# Antibody mutations at the surface of a Legionella hemerythrin domain

The target was a hemerythrin domain-containing protein from Legionella: MDIYDYLKKDHRKVSDLFKQFADAKTHERKKEIIDFLAQELLVHARSEQDTFYKLLESFNESKEEVLHGRKEHQDIEKQLKEVMNSMDSMADLEKKVQKLKEIVEHHVDEEESEIFDQAKDVLSEEDAYMIKEQMHDRKVQYYQNINI

The starting antibody Fv, numbered sequentially along each chain, was: VH: EVQLQESGPSLVKPSQTLSLTCSVTGDSKNDVFASWIRKFPGNKLEYMGGILGNDLTNYHPSLKSRISITRDTSKNQYYLQLNSVTTEDTATYYCARLLADYWGQGTSVTVSS VL: DIVLTQSPATLSVTPGDSVSLSCRASQSVDDSLHWYQQKSHESPRLLIKDATTRMSGIPSRFSGSGSGTDFTLSINSVETEDFGMYFCQQSKVSSRTFGGGTKLEIK

The predicted pose of the binder on its target:
Amino acid sequence: MDIYDYLKKDHRKVSDLFKQFADAKTHERKKEIIDFLAQELLVHARSEQDTFYKLLESFNESKEEVLHGRKEHQDIEKQLKEVMNSMDSMADLEKKVQKLKEIVEHHVDEEESEIFDQAKDVLSEEDAYMIKEQMHDRKVQYYQNINI
Amino acid sequence: EVQLQESGPSLVKPSQTLSLTCSVTGDSKNDVFASWIRKFPGNKLEYMGGILGNDLTNYHPSLKSRISITRDTSKNQYYLQLNSVTTEDTATYYCARLLADYWGQGTSVTVSS
Amino acid sequence: DIVLTQSPATLSVTPGDSVSLSCRASQSVDDSLHWYQQKSHESPRLLIKDATTRMSGIPSRFSGSGSGTDFTLSINSVETEDFGMYFCQQSKVSSRTFGGGTKLEIK
Repeated sequence: MDIYDYLKKDHRKVSDLFKQFADAKTHERKKEIIDFLAQELLVHARSEQDTFYKLLESFNESKEEVLHGRKEHQDIEKQLKEVMNSMDSMADLEKKVQKLKEIVEHHVDEEESEIFDQAKDVLSEEDAYMIKEQMHDRKVQYYQNINI
Repeated sequence: EVQLQESGPSLVKPSQTLSLTCSVTGDSKNDVFASWIRKFPGNKLEYMGGILGNDLTNYHPSLKSRISITRDTSKNQYYLQLNSVTTEDTATYYCARLLADYWGQGTSVTVSS
Repeated sequence: DIVLTQSPATLSVTPGDSVSLSCRASQSVDDSLHWYQQKSHESPRLLIKDATTRMSGIPSRFSGSGSGTDFTLSINSVETEDFGMYFCQQSKVSSRTFGGGTKLEIK
């Protein structure tokens, strides 16, 4: 599994959590799903920034698109804080989660098209395996220490 | 075609530093990755570590206190230093790109007084 | 560290036999398990990448299977050129590791 398959796997996991949120019947279950979603989004974003994005920033071809990706991660984290502050109101929670979903889906679409295409132009196949291994190690560290 | 070649001493005394060079030819990309692997007597392989284009390194945990892997991109060369060697470090040393399947021929290093 | 345990340590066969080599990981490596061949006096050669993907130029008698912790390299109708060492290798984490190897030898 290289970095591209690894990132897609994470994106599908997040997409599934949004679906579980929409399908959940109780406020308590919805809140539990949001705790999982928050952890997955933050661990993904921060580990990716420390590894894959840091590597891509060293190339002129991909630097600007990665900067845009970092700003989208900031927007995700801001909206995630809004979601976490609305946990006691079902109507507010559902509205803020829908906005979070839109921001996340926009970011995923750009990453899997624009950033991946630019990355494949500058990274070898070996680089793509190696950077995935580093990202995985970083995610393990973040799962132990992440705060919203 | 990418080619890798190891060079360095074939004999090193205990407690010294083993220094090897990997030279890469035929590669057009500037973010060249290289790994060091060794084969012990008895046909065991060990991944020692590697270096990525952003200067991130990965070292085998058992070696991390005495290994250093560096590069010179202007020369397309990669360097292994292994400090405080013992006879247990006697092996054939390879530089490689494991998943791209490019290997050097290997260089035999004996650690002996 | 992820430990890869290969079995058997030695496999003695006659050309034309079909064989299976086992690699077991101490924890899940998903599909990030690769198979190498090393013949006497040669550098290793990658046979199978990502558990099941046969490399270009590798004969179709070689196939890989498994995921997670249990992996198999199969050689259908062993040829005399196939004798040598076989290693599995994981790339799930940056501390990559090799298995102890299986020696395939003539009976």

Every structure and binding outcome described here was predicted by computation, not measured.

## The VL loops around target Y129 and K132

The first design, VL S32R + VL S91D, was predicted to diminish binding greatly relative to the starting antibody, which remained the template. Both serines had hydrogen-bonded to target K132, VL S91 through its backbone, and VL S91 had also rested against target E133. The model found no reliable pose for the mutant. Arginine may have been repelled by that lysine, or aspartate by that glutamate.

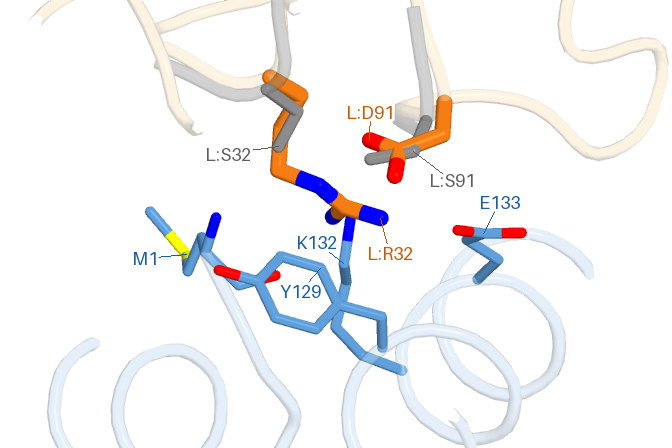
VL S32R + VL S91D overlaid on the template's pose near target Y129, K132 and E133, with old side chains gray, new ones orange and target residues blue. The close-ups each come from a single predicted structure, whose polar contacts are dashed; only those that persist from model to model count as bonds in the text.

VH N58Y + VL D50Y scored far below the template and could not be placed with confidence. VH N58 had lain against target M130. VL D50 had hydrogen-bonded to the backbone of target M1 and to target Y129, against which it also packed. Tyrosine, being larger and uncharged, may have been unable to reproduce that close polar fit, although either mutation could have been responsible.

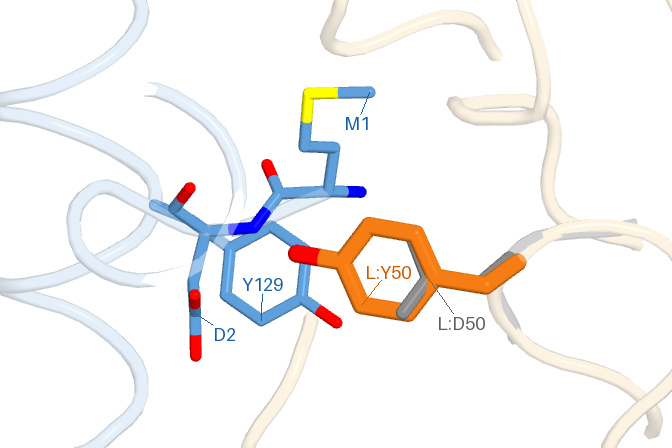
VL D50Y overlaid on the template's pose beside target M1, D2 and Y129.

With VL K49L + VL S91T, the antibody was much less likely to bind, by the model. No dependable pose emerged. VL K49, a framework residue, had formed a salt bridge with target E125, which leucine could not supply. Threonine kept the hydroxyl at VL 91 but added a branch next to the backbone, possibly crowding the approach to target K132.

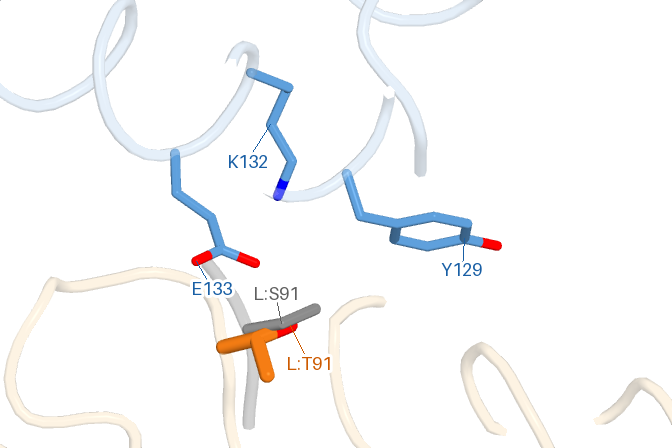
VL S91T overlaid on the template's pose beside target Y129, K132 and E133.

VL K92Y + VL V93P was expected to hurt binding and was not kept. VL K92 had packed against target H136, whereas the tyrosine made no consistent contact. The proline took over at H136 and gained a backbone hydrogen bond with target K132, where valine had only grazed the surface. Elsewhere, VH gained polar contacts with target K54 and Q134, but VL D30 lost its salt bridge to target K9 and VL D50 its packing on target Y129. The VL losses apparently outweighed the gains.

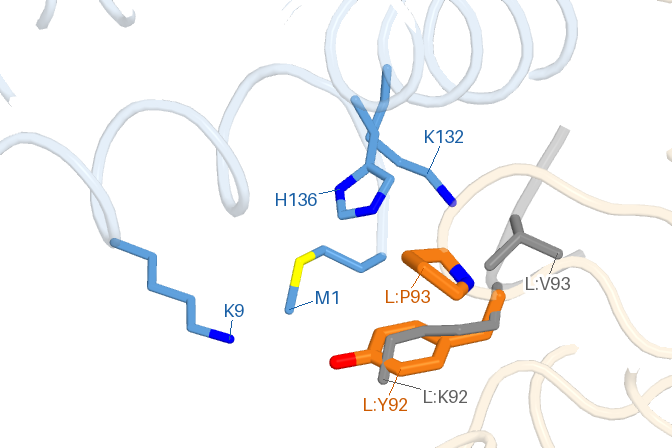
VL K92Y + VL V93P near target M1, K9, K132 and H136, with the template overlaid on the new pose.

## The VH loops and target residues 124 to 130

VH D31E + VH L52F was predicted to be harmless but no improvement, so the template stood. VH D31 had sat near the like charge of target D127, while the glutamate merely brushed target S124. The hydrophobic contact at VH 52 shifted from target M130 and I131 to E126 and M130. VH G53 gained a backbone hydrogen bond to target D127, and VH A100 lost one to target E126. These exchanges seemed to balance.

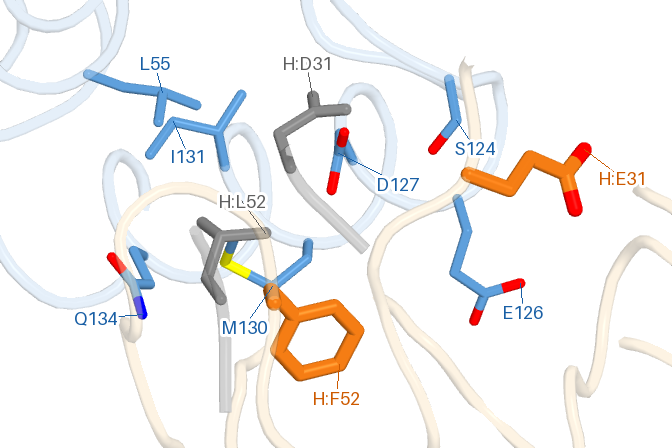
VH D31E + VH L52F among target S124, E126, D127, M130 and I131.

For VH D31Y + VL K49R, the prediction was a steep fall in binding. The tyrosine found no stable partner, while the arginine preserved the salt bridge to target E125. New VH contacts appeared with target F59, D127 and Q134, but backbone hydrogen bonds from VH A100 to target E126 and from VL S94 to target D137 disappeared. These mixed changes did not clearly explain so large a drop.

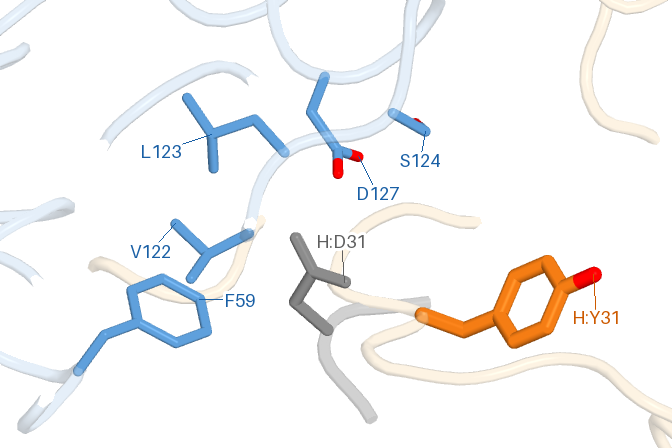
VH D31Y near target F59, V122, S124 and D127.

VH F33H + VH L99Y was predicted to be very harmful, and the model settled on no pose. VH F33 had packed against target E126 and M130. VH L99, in CDR-H3, had lain against target Y129 while its backbone hydrogen-bonded to target E126. A more polar ring at the first position or a bulkier side chain at the second may have spoiled this packing.

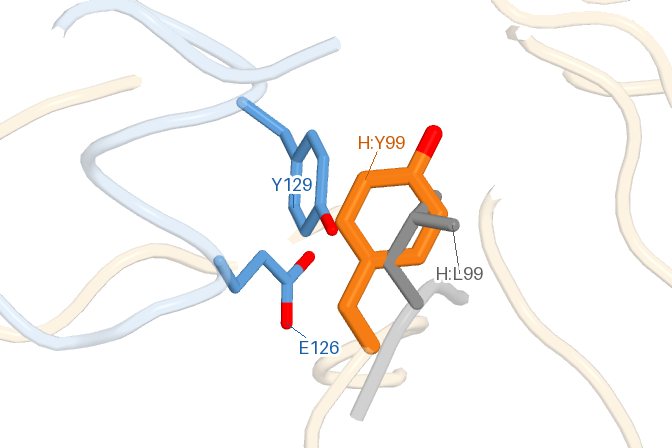
VH L99Y beside target E126 and Y129.

The design VH D31N + VL S91P also scored far below the template. Asparagine removed the negative charge near target D127 but made no lasting contact. Proline lost the backbone hydrogen bond to target K132 and only skimmed target E133. VL D30 also let go of target K9, and VL D50 of the target M1 backbone. Proline restricts backbone geometry, so it may have disturbed the neighboring VL loops as well as its own.

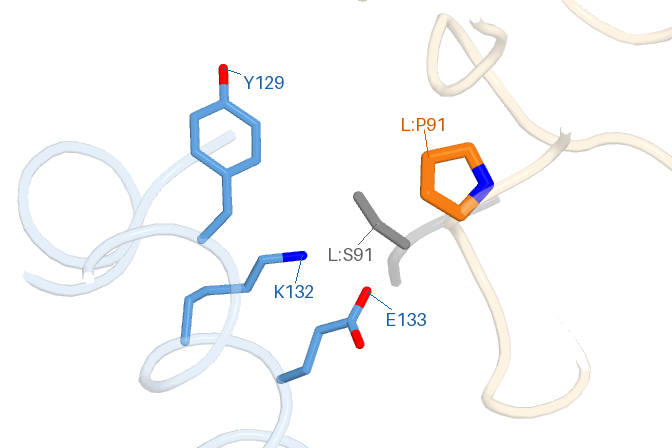
VL S91P beside target Y129, K132 and E133.

## CDR-H2 and the VL contacts across the interface

VH G53K + VL K92R was predicted to boost binding and became the new template. Glycine had scarcely reached target L55, but the lysine packed against target S58 and F59 and hydrogen-bonded to the S58 backbone. Lysine suits such a site because its hydrocarbon stem can lie along an aromatic ring while its amino group reaches a carbonyl. VL R92 kept the contact with target H136, and VL D31 gained a hydrogen bond to the target M1 backbone. The added VH contacts were a plausible source of the gain, though neither mutation was tested alone.

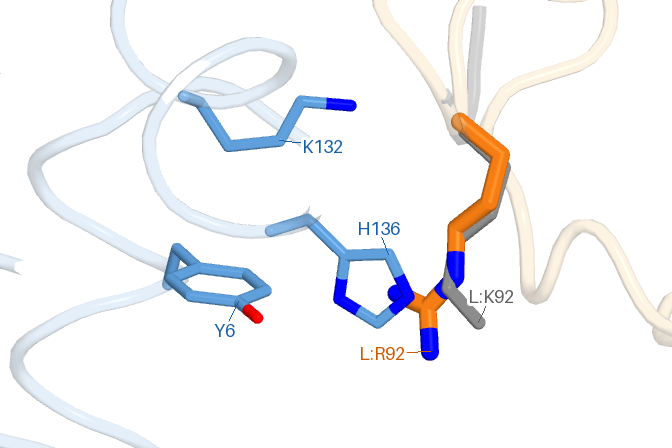
VL K92R beside target Y6, K132 and H136.

On this template, VH D31W + VL D50F was expected to hurt binding severely. It yielded no trustworthy pose. VH D31 had only grazed target S124, so it had little contact to lose, although tryptophan added considerable bulk. Phenylalanine at VL 50 could make neither of the side-chain hydrogen bonds that aspartate offered target M1 and Y129.

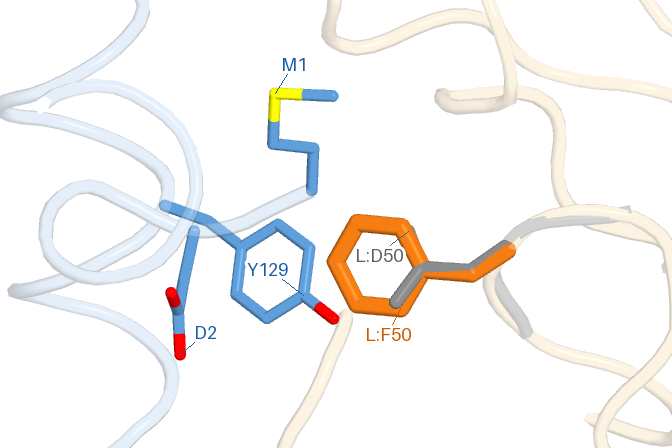
VL D50F overlaid on the template's pose beside target M1, D2 and Y129.

VH L52V + VL D31E scored about level with the template and was not adopted. Valine kept the packing on target M130 but lost that on target D127. The longer acid at VL 31 gave up the hydrogen bond to the target M1 backbone and touched that residue only lightly. Both lost contacts therefore appeared dispensable.

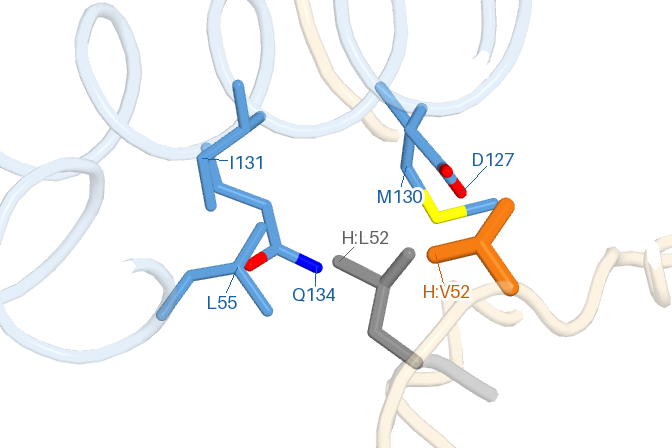
VH L52V near target D127, M130 and I131.

By the model, VH L56G + VL R96T made binding far less likely, and no convincing complex formed. VH L56 had packed against target Q134, and glycine left no side chain to do so. VL R96 had formed salt bridges with target E126 and E133, which a short, neutral threonine could not span. Losing the positive charge between these acids was a likely cause, though the VH mutation may have contributed.

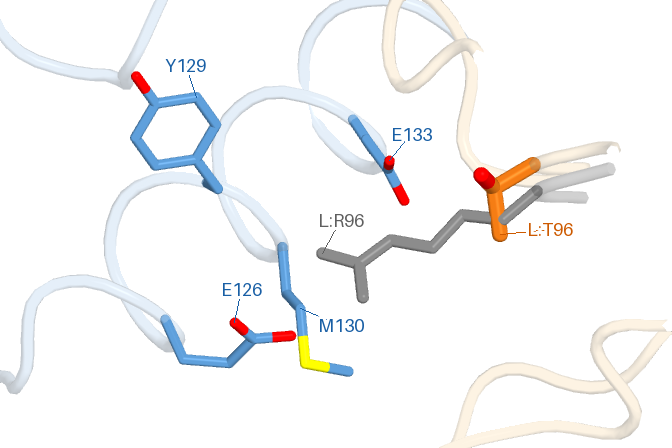
VL R96T near target E126, Y129, M130 and E133.

VH L98G + VL D50Y was predicted to diminish binding sharply, again without a reliable pose. VH L98 had made a backbone hydrogen bond to target E126. Glycine could in principle keep that bond but may have loosened CDR-H3. An aromatic residue at VL 50 had now fared badly alongside different partner mutations, strengthening the inference that the site needed its small acid.

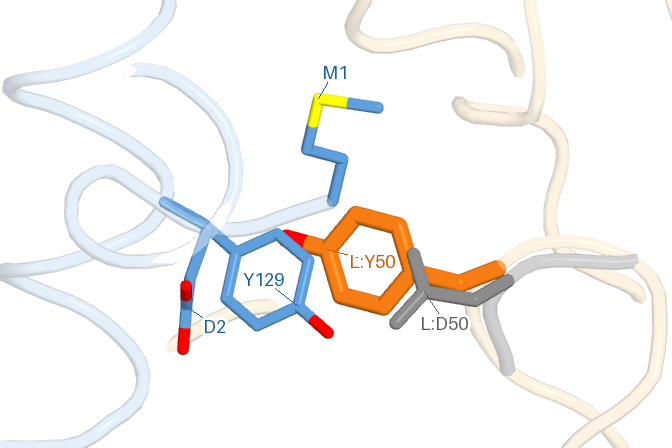
VL D50Y overlaid on the template's pose next to target M1, D2 and Y129.

## CDR-L1 and CDR-L3 near target M1 and K132

VL D31N + VL R92E scored above the template and replaced it. The asparagine packed against target M1 where aspartate had hydrogen-bonded to its backbone. The glutamate retained the packing on target H136 and added a salt bridge to target K132. Reversing the charge at VL 92 probably helped by turning a positive neighbor of that lysine into a complementary one, although the asparagine's share was unknown.

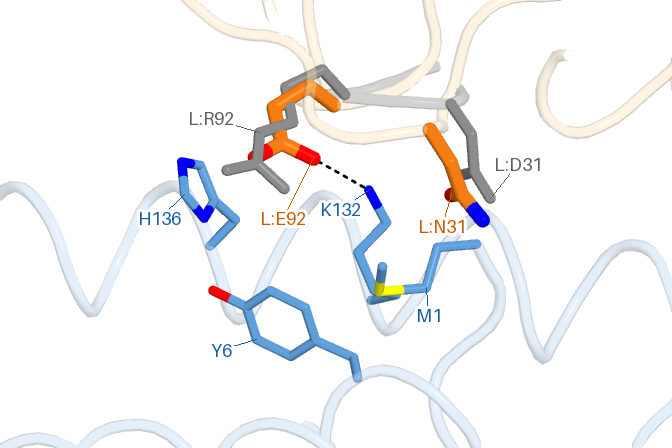
VL D31N + VL R92E near target M1, Y6, K132 and H136.

VL D30N + VL S91Y was predicted to be strongly harmful, leaving the template unchanged. Asparagine still packed on target M1, but the salt bridge to target K9 became a hydrogen bond. Tyrosine kept the backbone bond to target K132 while its packing moved from target E133 to Y129. VL N31 lost contact with target M1, and VH L99 gained packing on target E125 and E126. The lost charge pair, the larger side chain or both may have accounted for the decline.

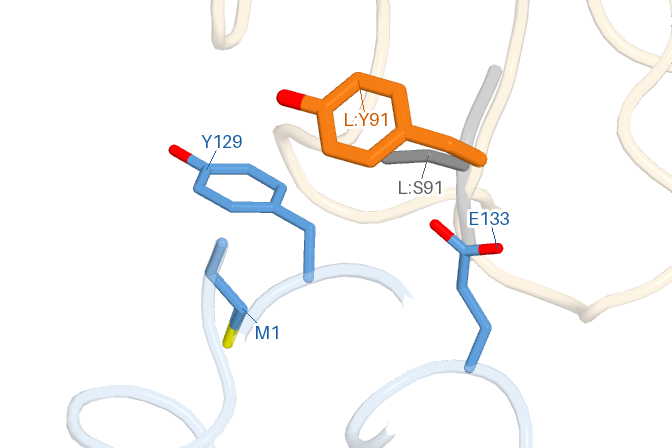
VL S91Y near target M1, Y129 and E133.

## What the target favored

The best design carried VH G53K, VL D31N and VL K92E relative to the start, scored above it and had a confidently predicted interface: VH: EVQLQESGPSLVKPSQTLSLTCSVTGDSKNDVFASWIRKFPGNKLEYMGGILKNDLTNYHPSLKSRISITRDTSKNQYYLQLNSVTTEDTATYYCARLLADYWGQGTSVTVSS VL: DIVLTQSPATLSVTPGDSVSLSCRASQSVDNSLHWYQQKSHESPRLLIKDATTRMSGIPSRFSGSGSGTDFTLSINSVETEDFGMYFCQQSEVSSRTFGGGTKLEIK

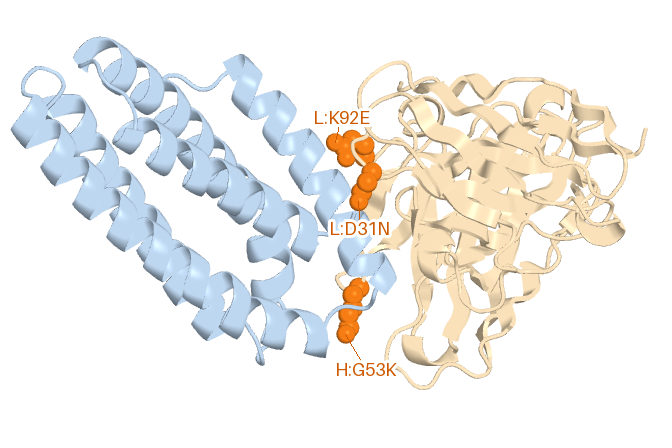
The final complex, with the target pale blue, the antibody pale orange and the mutated side chains as orange spheres.

The predictions favored complementary charges along the target's helical surface: VL R96 between target E126 and E133, VL K49 at target E125, VL E92 at target K132 and VL D30 at target K9. Small polar residues filled in around them, with VL D50 at target M1 and Y129, VL S32 and S91 at target K132, and VL S94 at target D137.

On VH, the model favored L99 against target Y129 and a hydrophobic residue at position 52 against target M130, where leucine, valine and phenylalanine all seemed acceptable. The long side chain of VH K53 reached target F59, and in the final complex its hydrogen bond went to the backbone of target V122.

The predictions argued against aromatic residues at VL 50 and against replacing VL S91, whether with aspartate, threonine, proline or tyrosine. No design gained from altering VH D31, and every pose that lost the salt bridge to target K9 scored below its template. Because mutations always came in pairs, these preferences remained inferences about the individual positions.